Student: An arginine on one of the target's strands stands out, offering a positive charge beside a patch of isoleucine and valine. The target is peptide methionine sulfoxide reductase from Arenibacter, possibly just one domain, and the binder is a nanobody.

Target: MEAFLKKLQLLPVGYTRVIFNHKVYGLTRSNFNKGKSFKVYAQELGGNNFISFNYYTIHGKGALKPCEMPLQKVTYFIENIIIQGTVL

Starting nanobody: QVQLQESGGGLVQAGGSLRLSCAASGSTSRIVAMDWDRQAPGKQRELVATIESGGRTYYADSVKGRFTISRDNAKNTVYLQMNSLKPEDTAVYYCNALVILTRIFATEYWGQGTQVTVSS

This is the structural model for those sequences.
């Protein structure tokens, strides 16, 4: 969970392209609850796969809520995406 | 480091066709996708089409059925065939390459753009 959250923090709010399993996904991160919670939706640009989940803060603890898909699908995706950024 | 050179833009009558080219040079082996984007005056840049290194393609709804993205791997060149052009397709068209830098980071390289103007 800590590694998952650190990876999520690298994603910009709004639209970005990420790479998973050598395929490009269009990914959108939407914040709500003053940035304490957020939704992520990612669509495979050349195919039909997608990732959809919410992340909530409940009693000071995070809760990952996949949208009609297995938890492991979401965590594996996020842990293994290549995201846009600058490396110095 | 990737350099991109667009060509093929110009003035065309509505209903006409143009073919844009984007030649990639430099460190091209880590390119995972190449895109065509466009920007009309006063509007945000928008994705038009993508081709992945494996050949899979994606099109914005506004151009599906009219535009075709393709690649010549021997020339490291991507093409955008634009048919049935409309005045609303008028924009500067940019080539983009998405490149893996590390196991967790990628970056984009952009061309300088080529103007497409569609007159009625």
């Amino acid at each position: 969970m800590e590694a998952f959250l650190k990876k999520l923090q690298l994603l910009p709010v709004g639209y970005t392209r990420v790479i998973f399993n050598h395929k490009v996904y269009g990914l959108t991160r939407s914040n709500f609850n003053k940035g304490k919670s957020f939704k992520v939706y990612a669509q495979e640009l050349g195919g039909n796969n997608f990732i959809s989940f919410n992340y909530y803060t409940i009693h000071g603890k995070g809760a990952l809520k996949p949208c009609e898909m297995p938890l492991q699908k979401v965590t594996y995706f996020i842990e293994n995406i290549i995201i846009q950024g600058t490396v110095l | 480091q990737v350099q991109l050179q667009e060509s093929g833009g110009g003035l065309v009558q509505a209903g006409g066709s143009l073919r844009l080219s984007c030649a990639a040079s430099g460190s091209t082996s880590r390119i995972v996708a190449m895109d065509w984007d466009r920007q009309a005056p006063g509007k945000q840049r928008e994705l038009v089409a993508t081709i992945e290194s494996g050949g899979r393609t994606y099109y914005a709804d506004s151009v599906k059925g009219r535009f075709t993205i393709s690649r010549d791997n021997a020339k490291n060149t991507v093409y955008l065939q634009m048919n049935s052009l409309k005045p609303e397709d008028t924009a500067v068209y940019y080539c983009n390459a998405l490149v893996i830098l590390t196991r967790i980071f990628a970056t984009e390289y952009w061309g300088q753009g080529t103007q497409v103007t569609v007159s009625s």

Tutor: That is the target's Arg17, which forms salt bridges with the binder's Asp35 and Glu108. Numbering runs sequentially along each chain, without an antibody scheme. All structures and binding effects here come from prediction rather than experiment. Each step is compared with the parent, the best design so far.

Student: Is Ala33Phe, in CDR1, predicted to improve on the parent?

Tutor: No, it is a step backward. Alanine only grazes the target's Val24, and the variant cannot be docked with confidence. The ring may lack room.

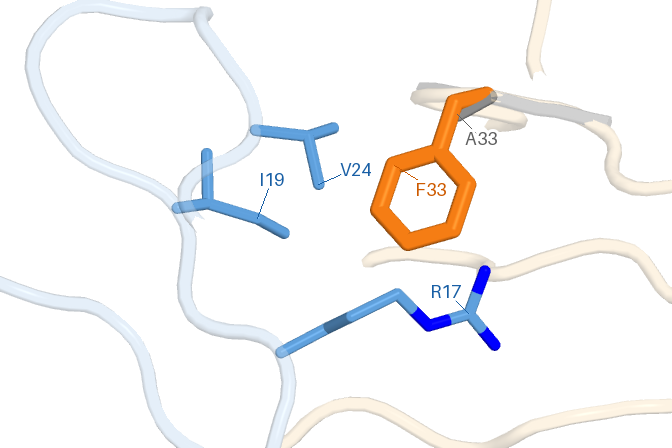
Ala33Phe overlaid on the parent's pose near target Arg17, Ile19 and Val24, with the old side chain gray, the new orange and target residues blue. The close-ups each come from a single predicted structure, whose polar contacts are dashed; the text goes by what most predictions agree on, which may be fewer bonds.

Student: Does Val32Phe, next door, strengthen, weaken or preserve predicted binding?

Tutor: It strengthens it, and this becomes the parent. Valine reaches only the target's Ile19, while phenylalanine also covers His22, Lys23 and Val24, probably burying more nonpolar surface. Elsewhere, the binder's Asp37 gains a salt bridge to the target's Arg17, and Asn96 loses its hydrogen bond there.

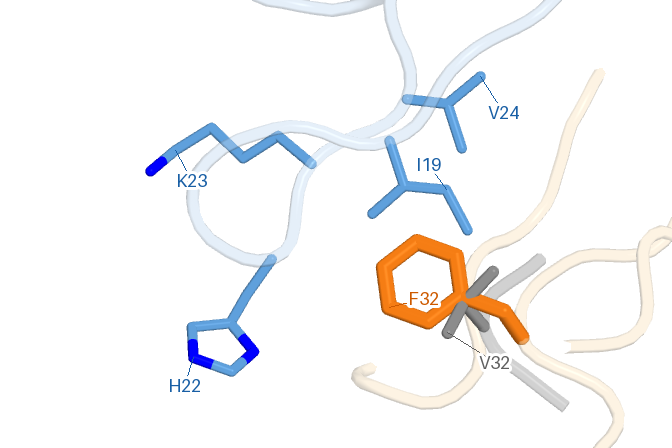
Val32Phe with target Ile19, His22, Lys23 and Val24.

Student: Any binding benefit from Leu98Asp in CDR3?

Tutor: None, it is a large predicted liability. Leucine rests against the target's Ile19, Val24 and Gln84, and aspartate yields no reliable complex. A short, charged side chain probably suits this greasy patch poorly.

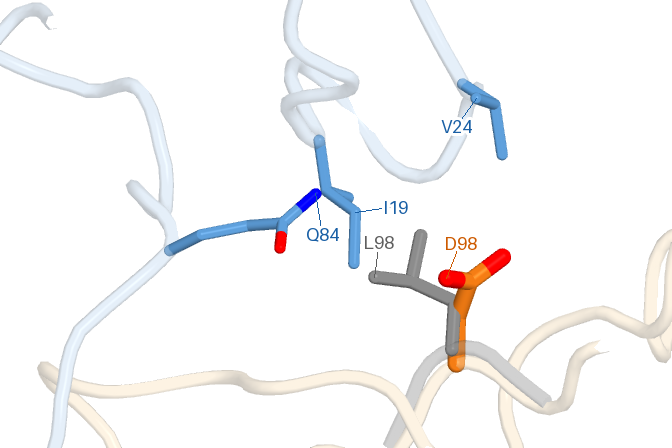
Leu98Asp overlaid on the parent's pose near target Ile19, Val24 and Gln84.

Student: Would Phe32Tyr be an improvement?

Tutor: No, the prediction is far worse. Phenylalanine's fit against the target's Ile19 and His22 through Val24 gives way to an uncertain placement. The added hydroxyl may be hard to accommodate.

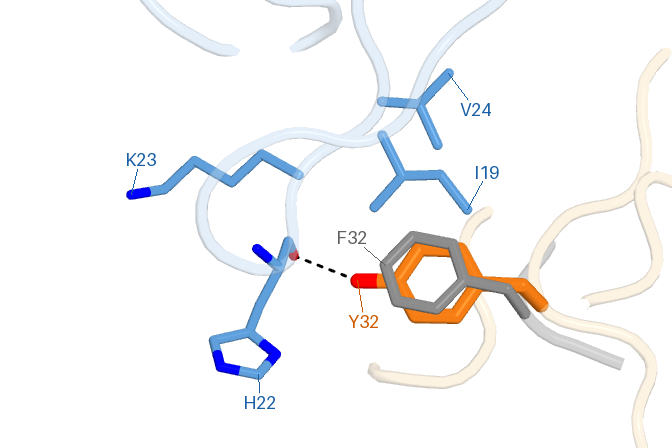
Phe32Tyr with target Ile19, His22, Lys23 and Val24.

Student: What is your estimate for Ala106Ser in CDR3?

Tutor: It strengthens binding, by this estimate, and joins Phe32 in the parent. Both residues make backbone-to-backbone hydrogen bonds with the target's Ile83 and Gly85, so the contacts leave the gain unexplained.

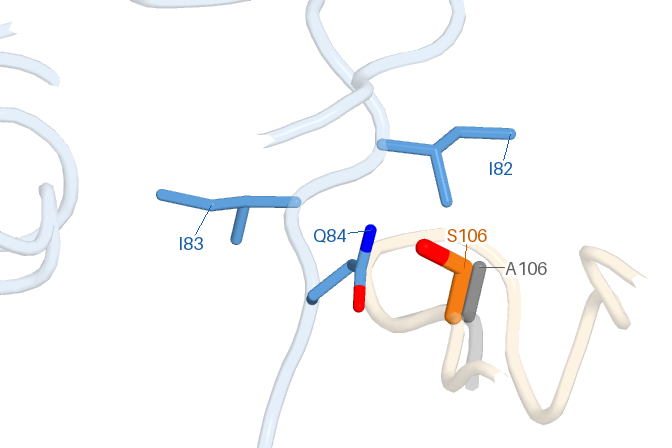
Ala106Ser with target Ile82, Ile83 and Gln84.

Student: Any benefit from Tyr58Leu in CDR2?

Tutor: None, predicted binding falls sharply. Leucine lies against Leu45 and Gly46 in a target loop, as tyrosine does, so the contacts offer no clear cause.

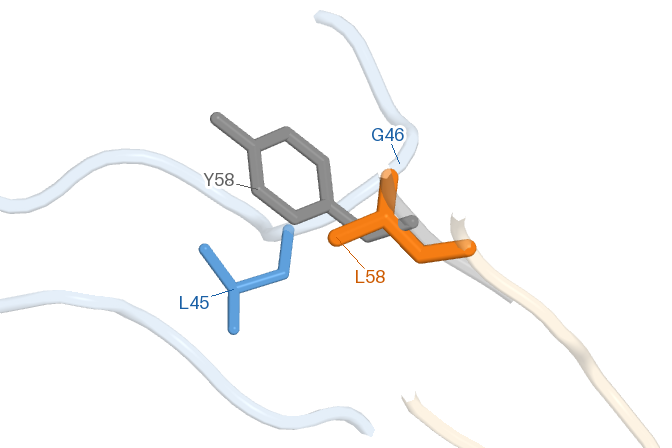
Tyr58Leu with target Leu45 and Gly46.

Student: Is Arg103Ser, in CDR3, expected to beat the parent?

Tutor: No, they are roughly equal, so the parent stays. Either side chain only brushes the target's Ile82, suggesting that this charge contributes little.

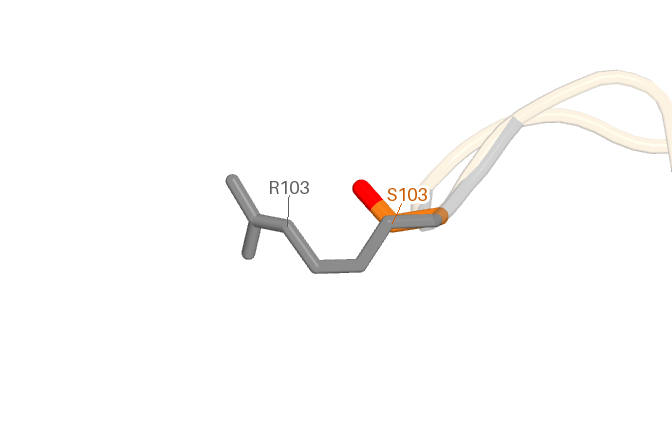
Arg103Ser, with no target residue close enough to be drawn.

Student: How does Phe105Gly, further along that loop, affect binding?

Tutor: It weakens it greatly, by this estimate. The ring sits against the target's helical Leu10, plus Ile83 and Gly85, and glycine leaves no trustworthy pose. It likely removes a hydrophobic anchor and loosens the loop.

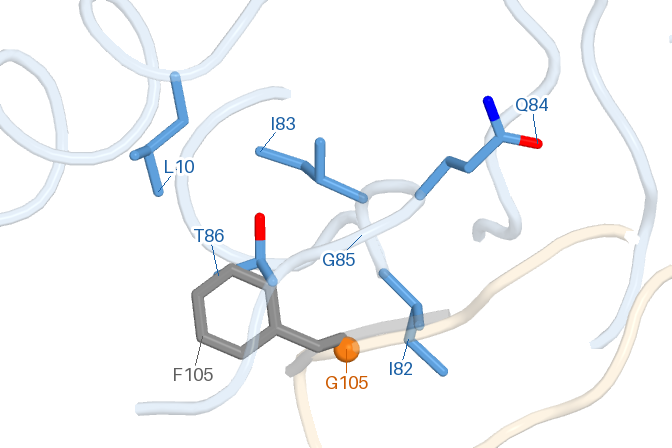
Phe105Gly with target Leu10 and Ile82 through Thr86.

Student: Any benefit from Phe32Tyr now that the parent carries Ser106?

Tutor: None, it is again a large predicted liability. Tyrosine keeps the target's Ile19, His22 and Val24 and hydrogen-bonds to the His22 backbone, but loses Lys23. The new bond may not repay the cost of burying a hydroxyl.

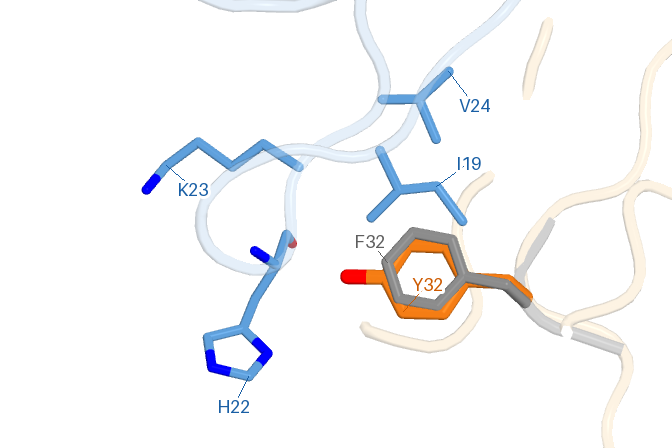
Phe32Tyr in the Ser106 parent, with target Ile19, His22, Lys23 and Val24.

Student: Is Leu98Gly predicted to be an improvement?

Tutor: No, it is a long step backward. Without leucine against the target's Ile19, Val24 and Gln84, no dependable complex emerges. Together with the aspartate result, this suggests a need for nonpolar bulk.

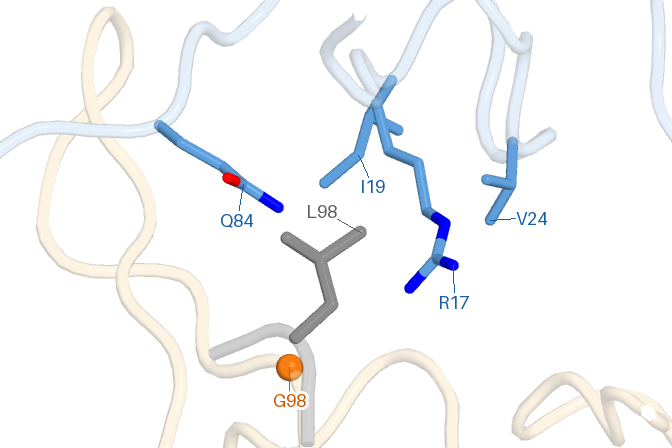
Leu98Gly with target Arg17, Ile19, Val24 and Gln84.

Student: Does Thr107Ile, in CDR3, strengthen, weaken or preserve binding?

Tutor: It weakens it, as modelled. Threonine skims the target's Gln84 and Gly85, whereas isoleucine leans on Val87. That added contact does not explain the decline.

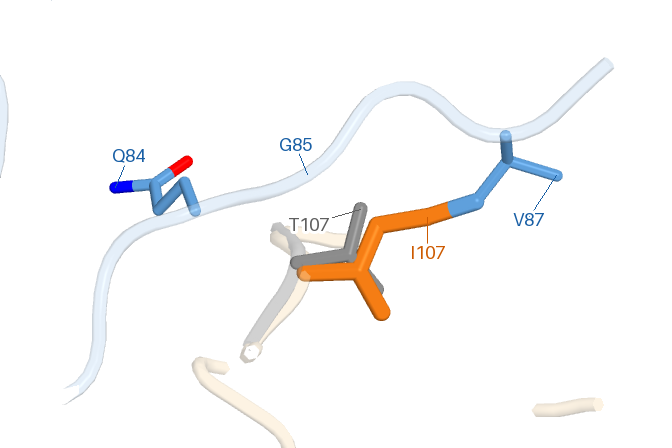
Thr107Ile with target Gln84, Gly85 and Val87.

Student: Any benefit from Tyr58Ile?

Tutor: No predicted benefit and no harm, so tyrosine stays. Isoleucine keeps the target's Leu45 and Gly46, and the binder's Phe105 additionally reaches Val87. A ring seems unnecessary at 58, though why isoleucine is tolerated and leucine is not remains unclear.

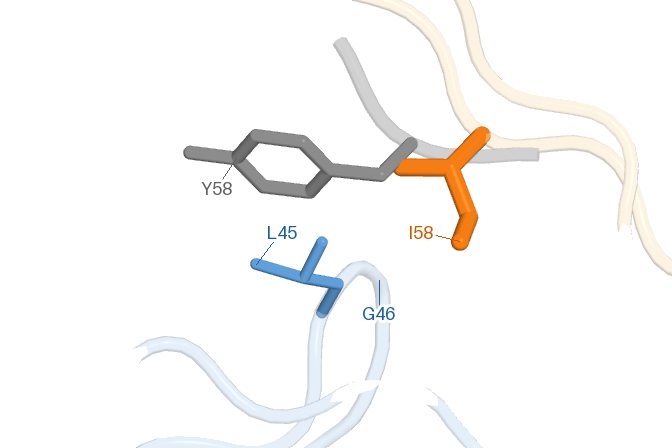
Tyr58Ile with target Leu45 and Gly46.

Student: Does Arg56Tyr, in CDR2, improve on the parent?

Tutor: No, it is predicted to be much worse. Arginine forms a salt bridge with the target's Glu44 and a hydrogen bond to the Leu45 backbone, while lying along Lys23. Tyrosine merely grazes Lys23. Losing those polar links probably outweighs any relief from having two positive charges close together.

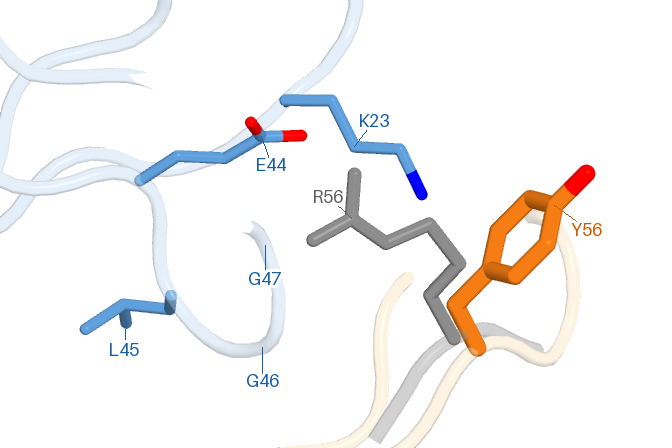
Arg56Tyr with target Lys23 and Glu44 through Gly47.

Student: What is your estimate for Thr102Val in CDR3?

Tutor: It weakens predicted binding. Threonine hardly meets the target's Ile82, and the similarly shaped valine contacts Val87 instead. The loop may shift without the hydroxyl, but the contacts do not settle it.

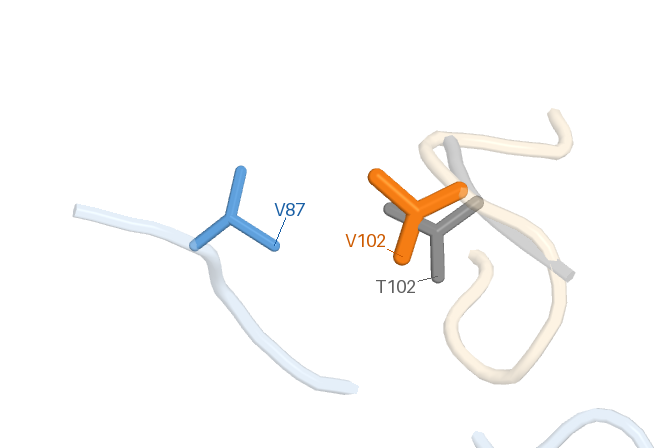
Thr102Val with target Val87.

Student: Any benefit from Ile104Leu in the same loop?

Tutor: Neither benefit nor harm is predicted, and the parent stands. Leucine loses contact with the target's Lys7 but keeps the backbone hydrogen bond to Ile83, which may be what matters more.

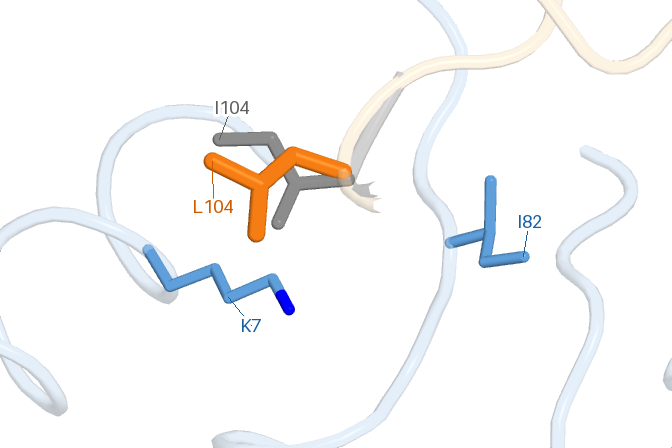
Ile104Leu with target Lys7 and Ile82.

Student: Is Asp35Ser, in CDR1, predicted to be an improvement?

Tutor: Yes, and it is carried forward. Aspartate forms a salt bridge with the target's Arg17, which serine scarcely reaches. The binder's Asp37 and Glu108 still pair with that arginine, so another acid may cost more in repulsion and lost hydration than it returns.

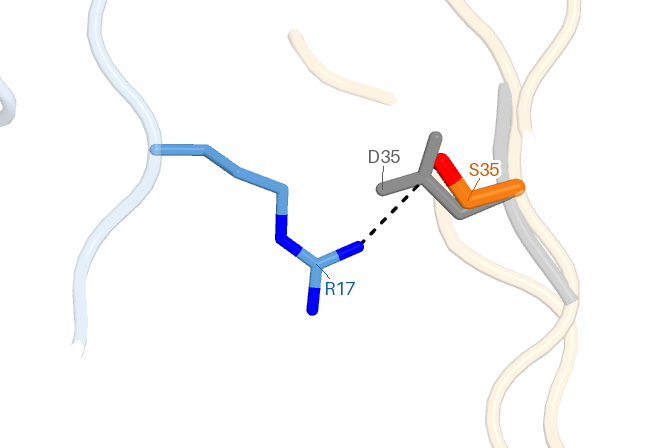
Asp35Ser with target Arg17.

Student: Which design is best overall?

Tutor: Val32Phe/Asp35Ser/Ala106Ser, which has a confidently modelled interface and is predicted to bind far better than the start.

Final nanobody: QVQLQESGGGLVQAGGSLRLSCAASGSTSRIFAMSWDRQAPGKQRELVATIESGGRTYYADSVKGRFTISRDNAKNTVYLQMNSLKPEDTAVYYCNALVILTRIFSTEYWGQGTQVTVSS

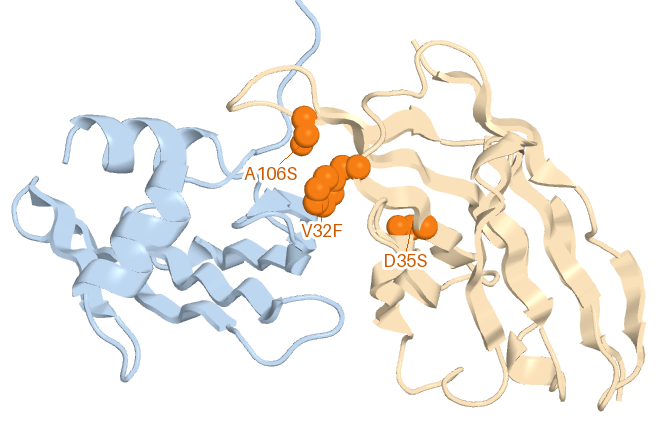
The final complex, with the target pale blue, the binder pale orange and side chains that differ from the start as orange spheres.

Student: What does this target want from a binder?

Tutor: The predictions favor nonpolar cover for the target's Ile19 and Val24, supplied by Phe32 and Leu98, and for its Leu10 and Ile83, supplied by Phe105. They favor Arg56 facing the target's Glu44, and tyrosine or isoleucine at 58 against Leu45. Binder positions 104 and 106 hold the target's Ile83 and Gly85 through the backbone, with serine preferred to alanine at 106. The target's Arg17 pairs with Asp37 and Glu108, whose individual value is untested, while serine is preferred to a further acid at 35.

The predictions argue against tyrosine at 32 or 56, phenylalanine at 33, leucine at 58, aspartate or glycine at 98, glycine at 105, and trading the threonines at 102 and 107 for greasier residues that reach the target's Val87.